The target is an enzyme of the catechol 2,3-dioxygenase-like lactoylglutathione lyase family. Its site is a patch of beta strands bordered by loops, and the binder is a 71-residue helical miniprotein. Every structure and effect on binding here is a computer's prediction, not a measurement.

Target: MSQPFGLGKYNVIGFVSIVDVSRARAFYRDTLGLRLVIEEPPFALVFDANGIMLRLGMANEIAPAHGTVLGWQVPEISATVKNLGQAGVQFERYGGMDQDELGVWTSPTGAKVAWFKDPDGNILSISEHPELKIGTQDL

Starting binder: LTEEERAIKAEAKRQKDEFFMNLENGNGIEEAMTDAFEKYAELYEQNKEIFSEEEREKYEGAKEFYEEIIQ

Modelled complex:
């Protein structure tokens, strides 16, 4: 049971570091389809990601990520991979990973994942979790 | 393959999958990710003869990716 004074009833905020505002705006708004809420120069771009605030914070540079920094849960990953591919997203191929022809990896727990990068090299993912229902509403 | 050899291959695959699961978990060059690859590599290198050509190609791809990460 959640604590009445905890954070469990509040949304998280996503934070991602970026370097180039113009490329990030184009990618997150025009390619990924997120709604740009406000530009807060010189600090951030603020997006609405299906009701979750996503803050793209300005940095002079970022270290190359070696793992996913932000991901989206999707209901049918193969369809999403195809749709984003049509929008210009190139899904990553990792040597040795058992990915299907779309770049989808099925984990040992049955989750399905596909990776891509934003313009500054942040590793992003989409995933499908057939065995896990977080954020779904069956009413 | 013998039952023991199947177990070796299954463990190698488990370690390879753990290596890539750490990618999604955001554990870049964290100890858990490098430990998983090193265990996978040890199992493969000590037992090369029981792995298929396809499995060898997967190992070489994962090794190349790992070496890019640790640079």
């Amino acid at each position: 049971m959640s604590q009445p004074f905890g954070l469990g009833k509040y949304n998280v905020i996503g934070f991602v570091s970026i370097v180039d505002v113009s490329r990030a705006r184009a990618f997150y708004r025009d390619t990924l389809g997120l709604r740009l809420v406000i530009e807060e120069p010189p600090f951030a771009l603020v997006f609405d990601a299906n009701g979750i605030m996503l803050r793209l914070g300005m940095a002079n540079e970022i270290a190359p990520a070696h793992g996913t920094v932000l991901g989206w849960q999707v209901p049918e990953i193969s369809a999403t991979v195809k749709n984003l591919g049509q929008a210009g997203v190139q899904f990553e191929r990792y040597g040795g990973m058992d990915q299907d022809e779309l770049g989808v990896w099925t984990s040992p727990t049955g989750a399905k994942v596909a990776w891509f990068k934003d313009p500054d090299g942040n590793i992003l993912s989409i995933s499908e979790h057939p065995e896990l229902k977080i954020g779904t509403q069956d009413l | 393959l013998t039952e023991e050899e199947r177990a070796i291959k299954a463990e190698a695959k488990r370690q390879k999958d753990e290596f890539f699961m750490n990618l999604e978990n955001g554990n870049g060059i964290e100890e858990a990710m490098t430990d998983a690859f090193e265990k996978y590599a040890e199992l493969y290198e000590q037992n090369k003869e029981i792995f298929s050509e396809e499995e060898r190609e997967k190992y070489e791809g994962a090794k190349e990716f790992y070496e890019e990460i640790i640079q």

The target's strands supply W105, V113 and W115, and its loops include H66 to V69, Y94 to D98, and P108. The binder lays its first helix across them, with its third helix alongside. Each candidate mutates the template, the best design so far, and is compared with it.

Q: Would F20->E be predicted to bind weaker than the template, or stronger?

A: Much weaker, most likely. F20, in the first helix, rests against the target's G96, M97 and W105. With glutamate there is no reliable pose, probably because a charge replaces a ring in greasy surroundings.

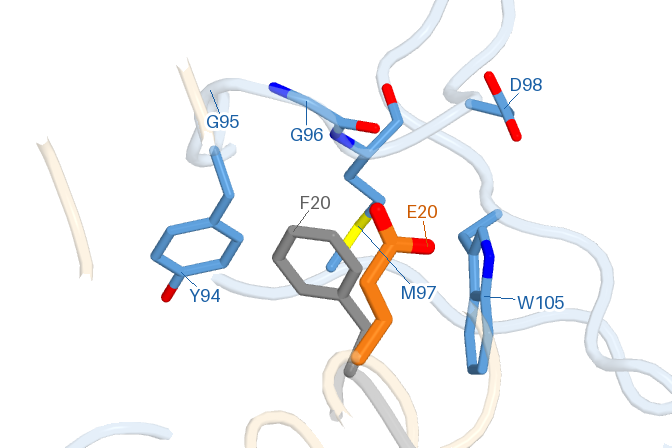
F20->E laid onto the template's pose near the target's G96, M97 and W105, with the old side chain gray, the new one orange and target residues blue. In every panel, a dashed line is a polar contact in that particular model; the description keeps to bonds found in a majority of the models.

Q: Does L23->M favor predicted binding or disfavor it?

A: Neither, it seems. Like leucine, methionine in this first-helix position meets the target's Y94 and W115, though a backbone hydrogen bond to T68 disappears. The template stays.

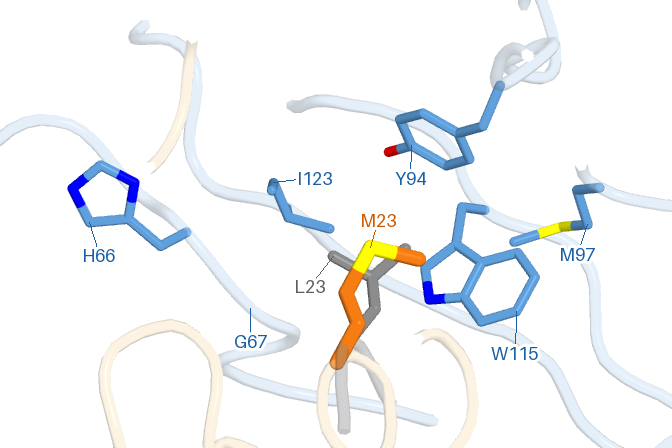
L23->M beside the target's Y94 and W115.

Q: Is G28->H expected to be worse at binding than the template?

A: Yes, worse. G28, in the loop after the first helix, only grazes the target's H66 and G67. The candidate has no dependable pose; perhaps the loop needs glycine's flexibility or small size.

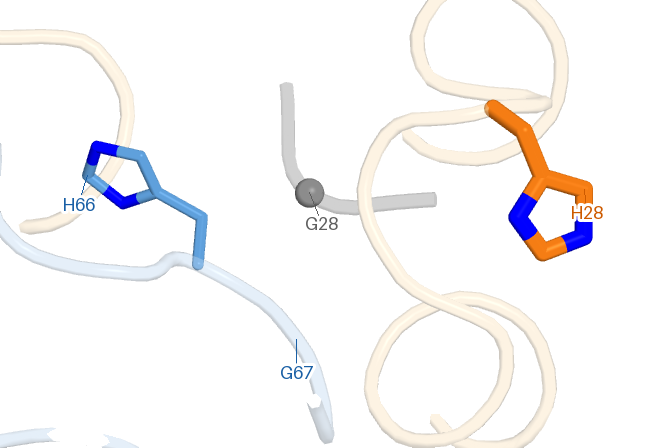
G28->H laid onto the template's pose near the target's H66 and G67.

Q: Would D17->S weaken or strengthen modelled binding?

A: Weaken it, most likely. D17, in the first helix, touches the target's P108 and sits near the like-charged D98. Serine should ease that repulsion, yet the pose becomes uncertain, which the contacts do not readily explain.

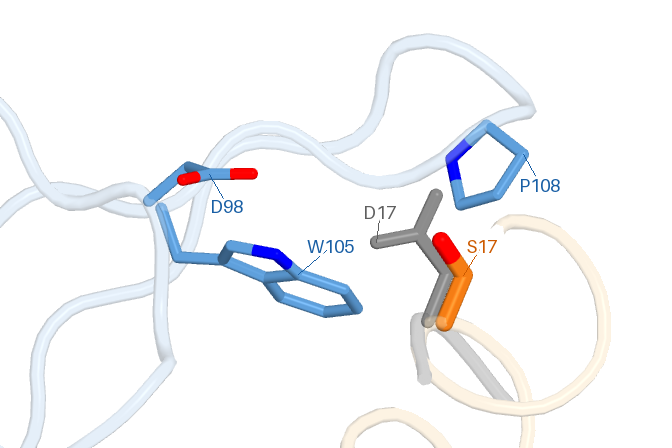
D17->S with the target's D98 and P108.

Q: Does M21->F favor or disfavor binding in the prediction?

A: Disfavors it. M21, in the first helix, lies against the target's W105 and P108. Phenylalanine gives no trustworthy pose, so a rigid ring may fit less well than a flexible chain.

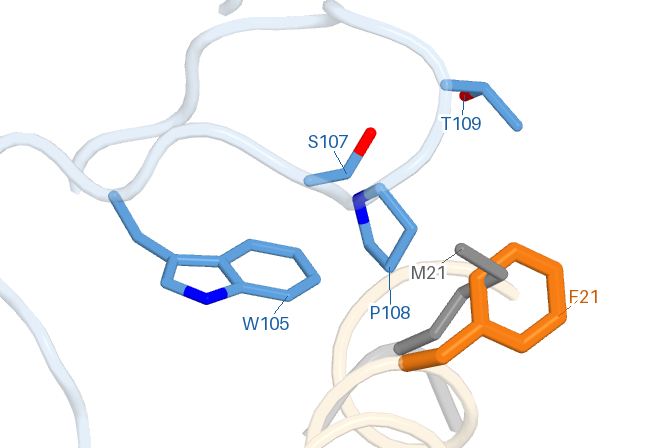
M21->F near the target's W105 and P108.

Q: Is a candidate with K16->R, D17->Y and E31->R predicted to bind worse?

A: Yes, far worse, with no clear pose. In the template, first-helix K16 bonds to the target's G96 backbone and D98, D17 meets P108, and second-helix E31 has no lasting contact. The blame cannot be divided.

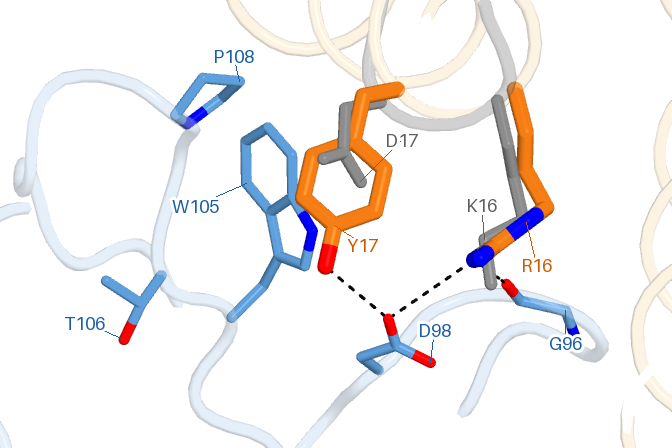
K16->R and D17->Y near the target's G96, D98 and P108.

Q: Would K13->M, M21->P and I69->S together be expected to bind weaker, or stronger?

A: Much weaker, most likely, and the pose is unresolved. First-helix K13 and third-helix I69 only brush the target's D98 and H66, respectively. Proline could disrupt the first helix where M21 meets the target's W105, but it is not tested alone.

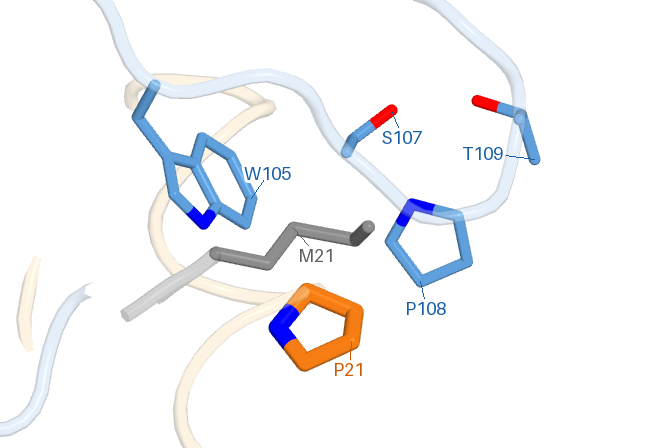
M21->P beside the target's W105 and P108.

Q: Does E24->W favor computed binding or disfavor it?

A: Favors it, and this candidate becomes the template. E24, late in the first helix, hydrogen-bonds to the target's T68, W115 and S125. Tryptophan reaches T68 through its backbone instead and spreads over A111, V113, W115, S127 and H129. Covering this partly nonpolar surface apparently outweighs the lost polar bonds.

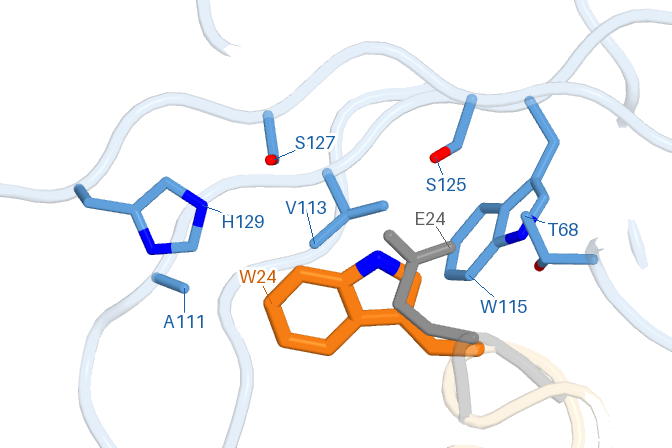
E24->W among the target's T68, A111, V113, W115 and H129.

Q: Is L23->F worse at binding, as modelled?

A: No, they're comparable. Phenylalanine keeps leucine's contacts with the target's T68, Y94 and W115 and adds H66, G67 and I123. The ring fits without evident gain, so the template keeps leucine.

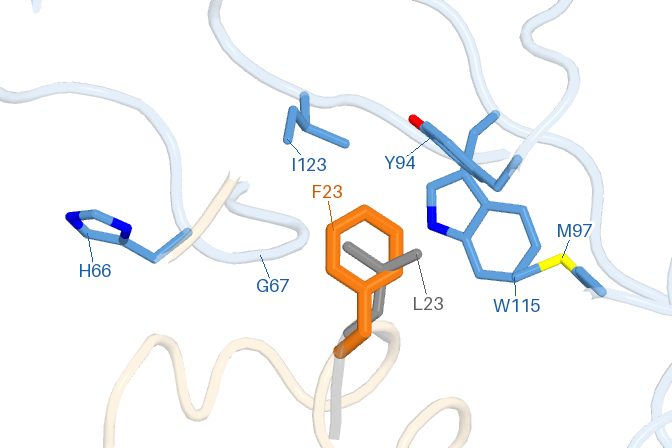
L23->F with the target's H66, Y94, W115 and I123.

Q: Would F20->S be predicted to bind weaker, or stronger?

A: Much weaker, most likely. Serine still touches the target's M97 and W105 but not G96, and the binder's K58 loses G96 and M97. Together with the glutamate result, this suggests the position needs nonpolar bulk.

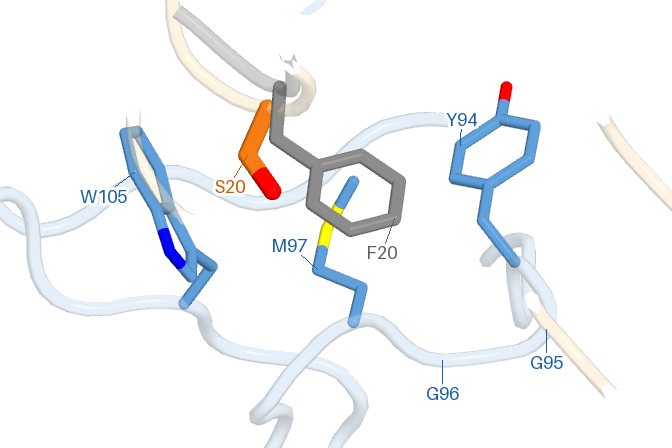
F20->S near the target's G96, M97 and W105.

Q: Does K16->M favor or disfavor predicted binding?

A: Neither, it seems, and the template stands. Methionine gives up the salt bridge to the target's D98 and finds no stable partner. Nearby contacts rearrange, with the binder's F20 reaching the target's Y94, so this bridge looks dispensable.

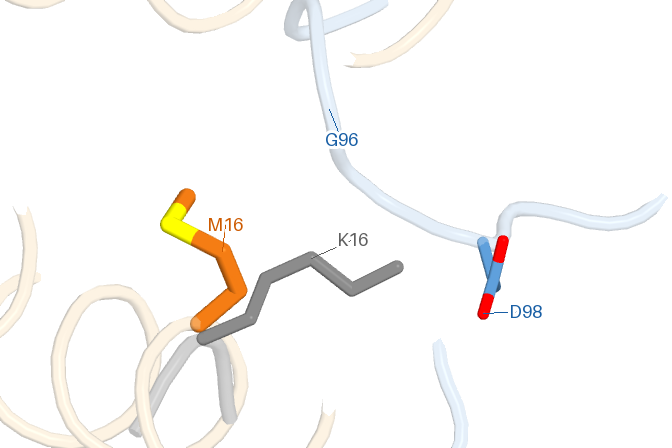
K16->M beside the target's G96 and D98.

Q: Is W24->Q expected to bind worse than the template?

A: Yes, worse. Of the target surface that tryptophan covers, glutamine retains only V113. The broad ring seems to be what helps.

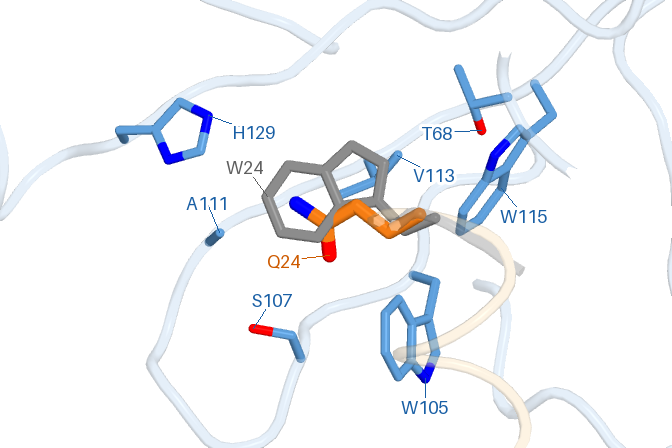
W24->Q facing the target's A111, V113 and W115.

Q: Would M21->N, K58->L and A62->Q weaken or strengthen modelled binding?

A: Most likely weaken it greatly, leaving no convincing pose. In the template, M21 meets the target's W105 and P108. From the third helix, K58 engages the target's G96, M97 and D98, and A62 bonds to G95, backbone to backbone. Any of these mutations could be responsible.

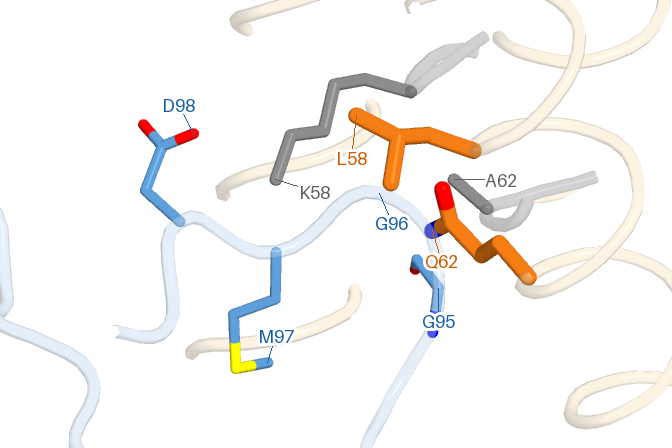
K58->L and A62->Q along the target's G95 to D98.

Q: Does K58->S alone favor or disfavor computed binding?

A: Neither, it seems, so lysine stays. Serine trades the bonds to the target's M97 and D98 for a hydrogen bond to the G96 backbone. This salt bridge also appears optional.

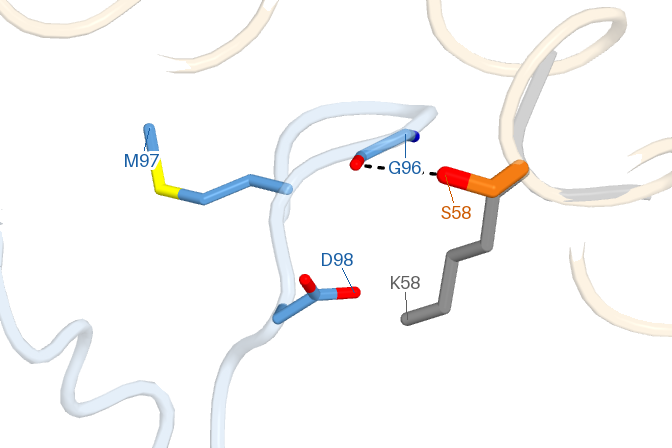
K58->S near the target's G96, M97 and D98.

Q: Is M21->R predicted to be worse at binding?

A: Yes, worse. Arginine loses the target's P108 and only skims W105, and new polar bonds from the binder's K13 and K16 do not compensate. Since phenylalanine also falls short, both methionine's shape and its greasiness probably matter.

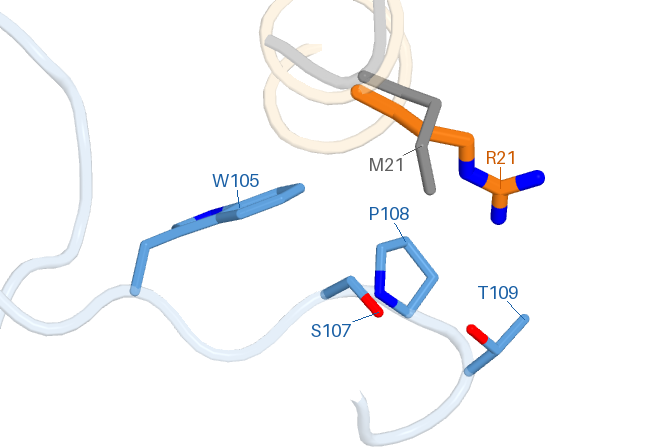
M21->R with the target's W105 and P108.

Q: Would L23->F, N27->P and I29->R together be expected to bind weaker, or stronger?

A: Much stronger, most likely, and all three enter the template. F23 again adds the target's H66, G67 and I123. In the binder's loop, P27 meets the target's V69, where asparagine had no steady partner, while R29 gives up isoleucine's contact with H66. The binder's E30 and I69 now engage that histidine.

Proline may stiffen the loop, and arginine suits exposure to water. L23->F alone changes little, so the loop mutations probably contribute, but neither is isolated.

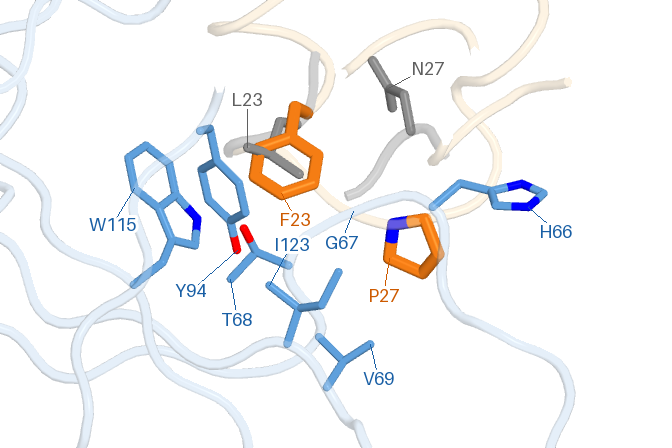
L23->F and N27->P near the target's H66, V69, Y94 and W115.

Q: Do E5->Q, E18->L and E38->S favor or disfavor predicted binding?

A: Neither, it seems. These positions in the first two helices make no persistent target contact before or after, and the template is kept.

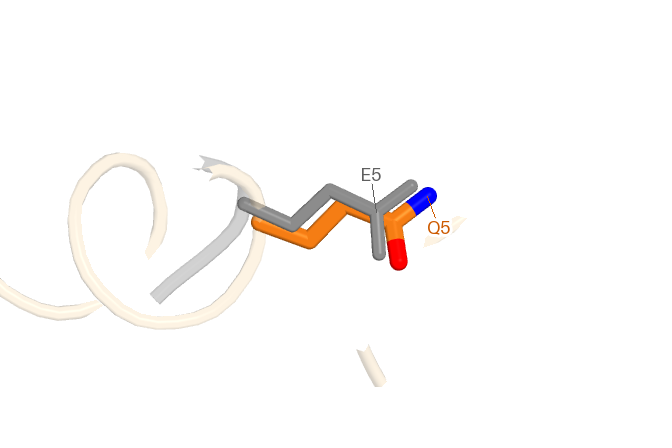
E5->Q, with no target residue close enough to draw.

Q: Is a candidate with W24->D, E30->Q and K58->R modelled as binding worse?

A: Yes, far worse. Aspartate keeps the target's V113 and W115 but loses T68, A111 and H129. Q30, in the second helix, adds a hydrogen bond to the target's H66, and R58 retains D98 but not G96 or M97. Given the W24->Q result, losing tryptophan is the likeliest cause, though the others may contribute.

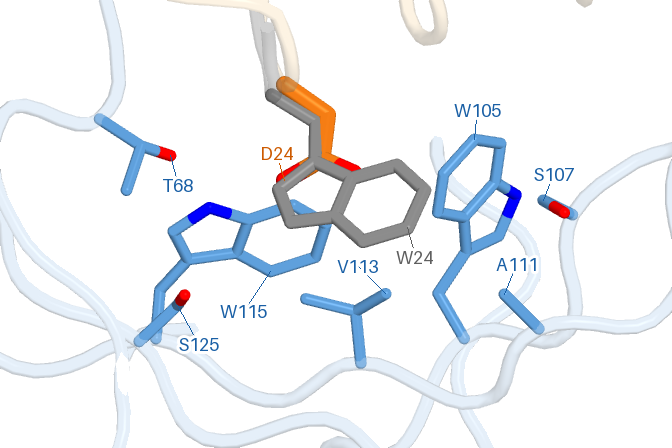
W24->D near the target's T68, A111, V113 and W115.

The best design overall carries L23->F, E24->W, N27->P and I29->R. It is predicted to bind far better than the start, with a confidently modelled interface.

Final binder: LTEEERAIKAEAKRQKDEFFMNFWNGPGREEAMTDAFEKYAELYEQNKEIFSEEEREKYEGAKEFYEEIIQ

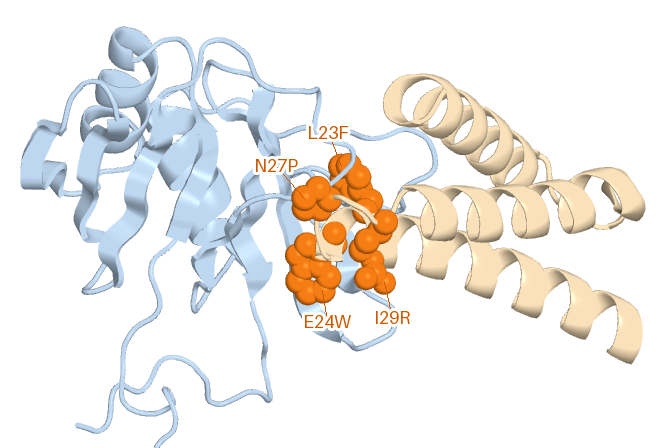
The final complex, with the target pale blue, the binder pale orange and side chains that differ from the start as orange spheres.

For this target, the predictions favor a nonpolar face on the binder's first helix: F20 against the target's G96, M97 and W105, a flexible M21 against W105 and P108, and a broad W24 over A111, V113, W115 and H129. Binder position 23 accepts leucine, methionine or phenylalanine against the target's Y94 and W115. The binder's F23, P27 and R29 are favored as a set, with contacts extending along the target's H66 to V69 loop.

Either of the binder's salt bridges to the target's D98, from K16 or K58, seems expendable on its own. The predictions argue against polar or charged side chains at binder positions 20, 21 and 24, against phenylalanine at 21, and against exchanging D17 for serine or G28 for histidine.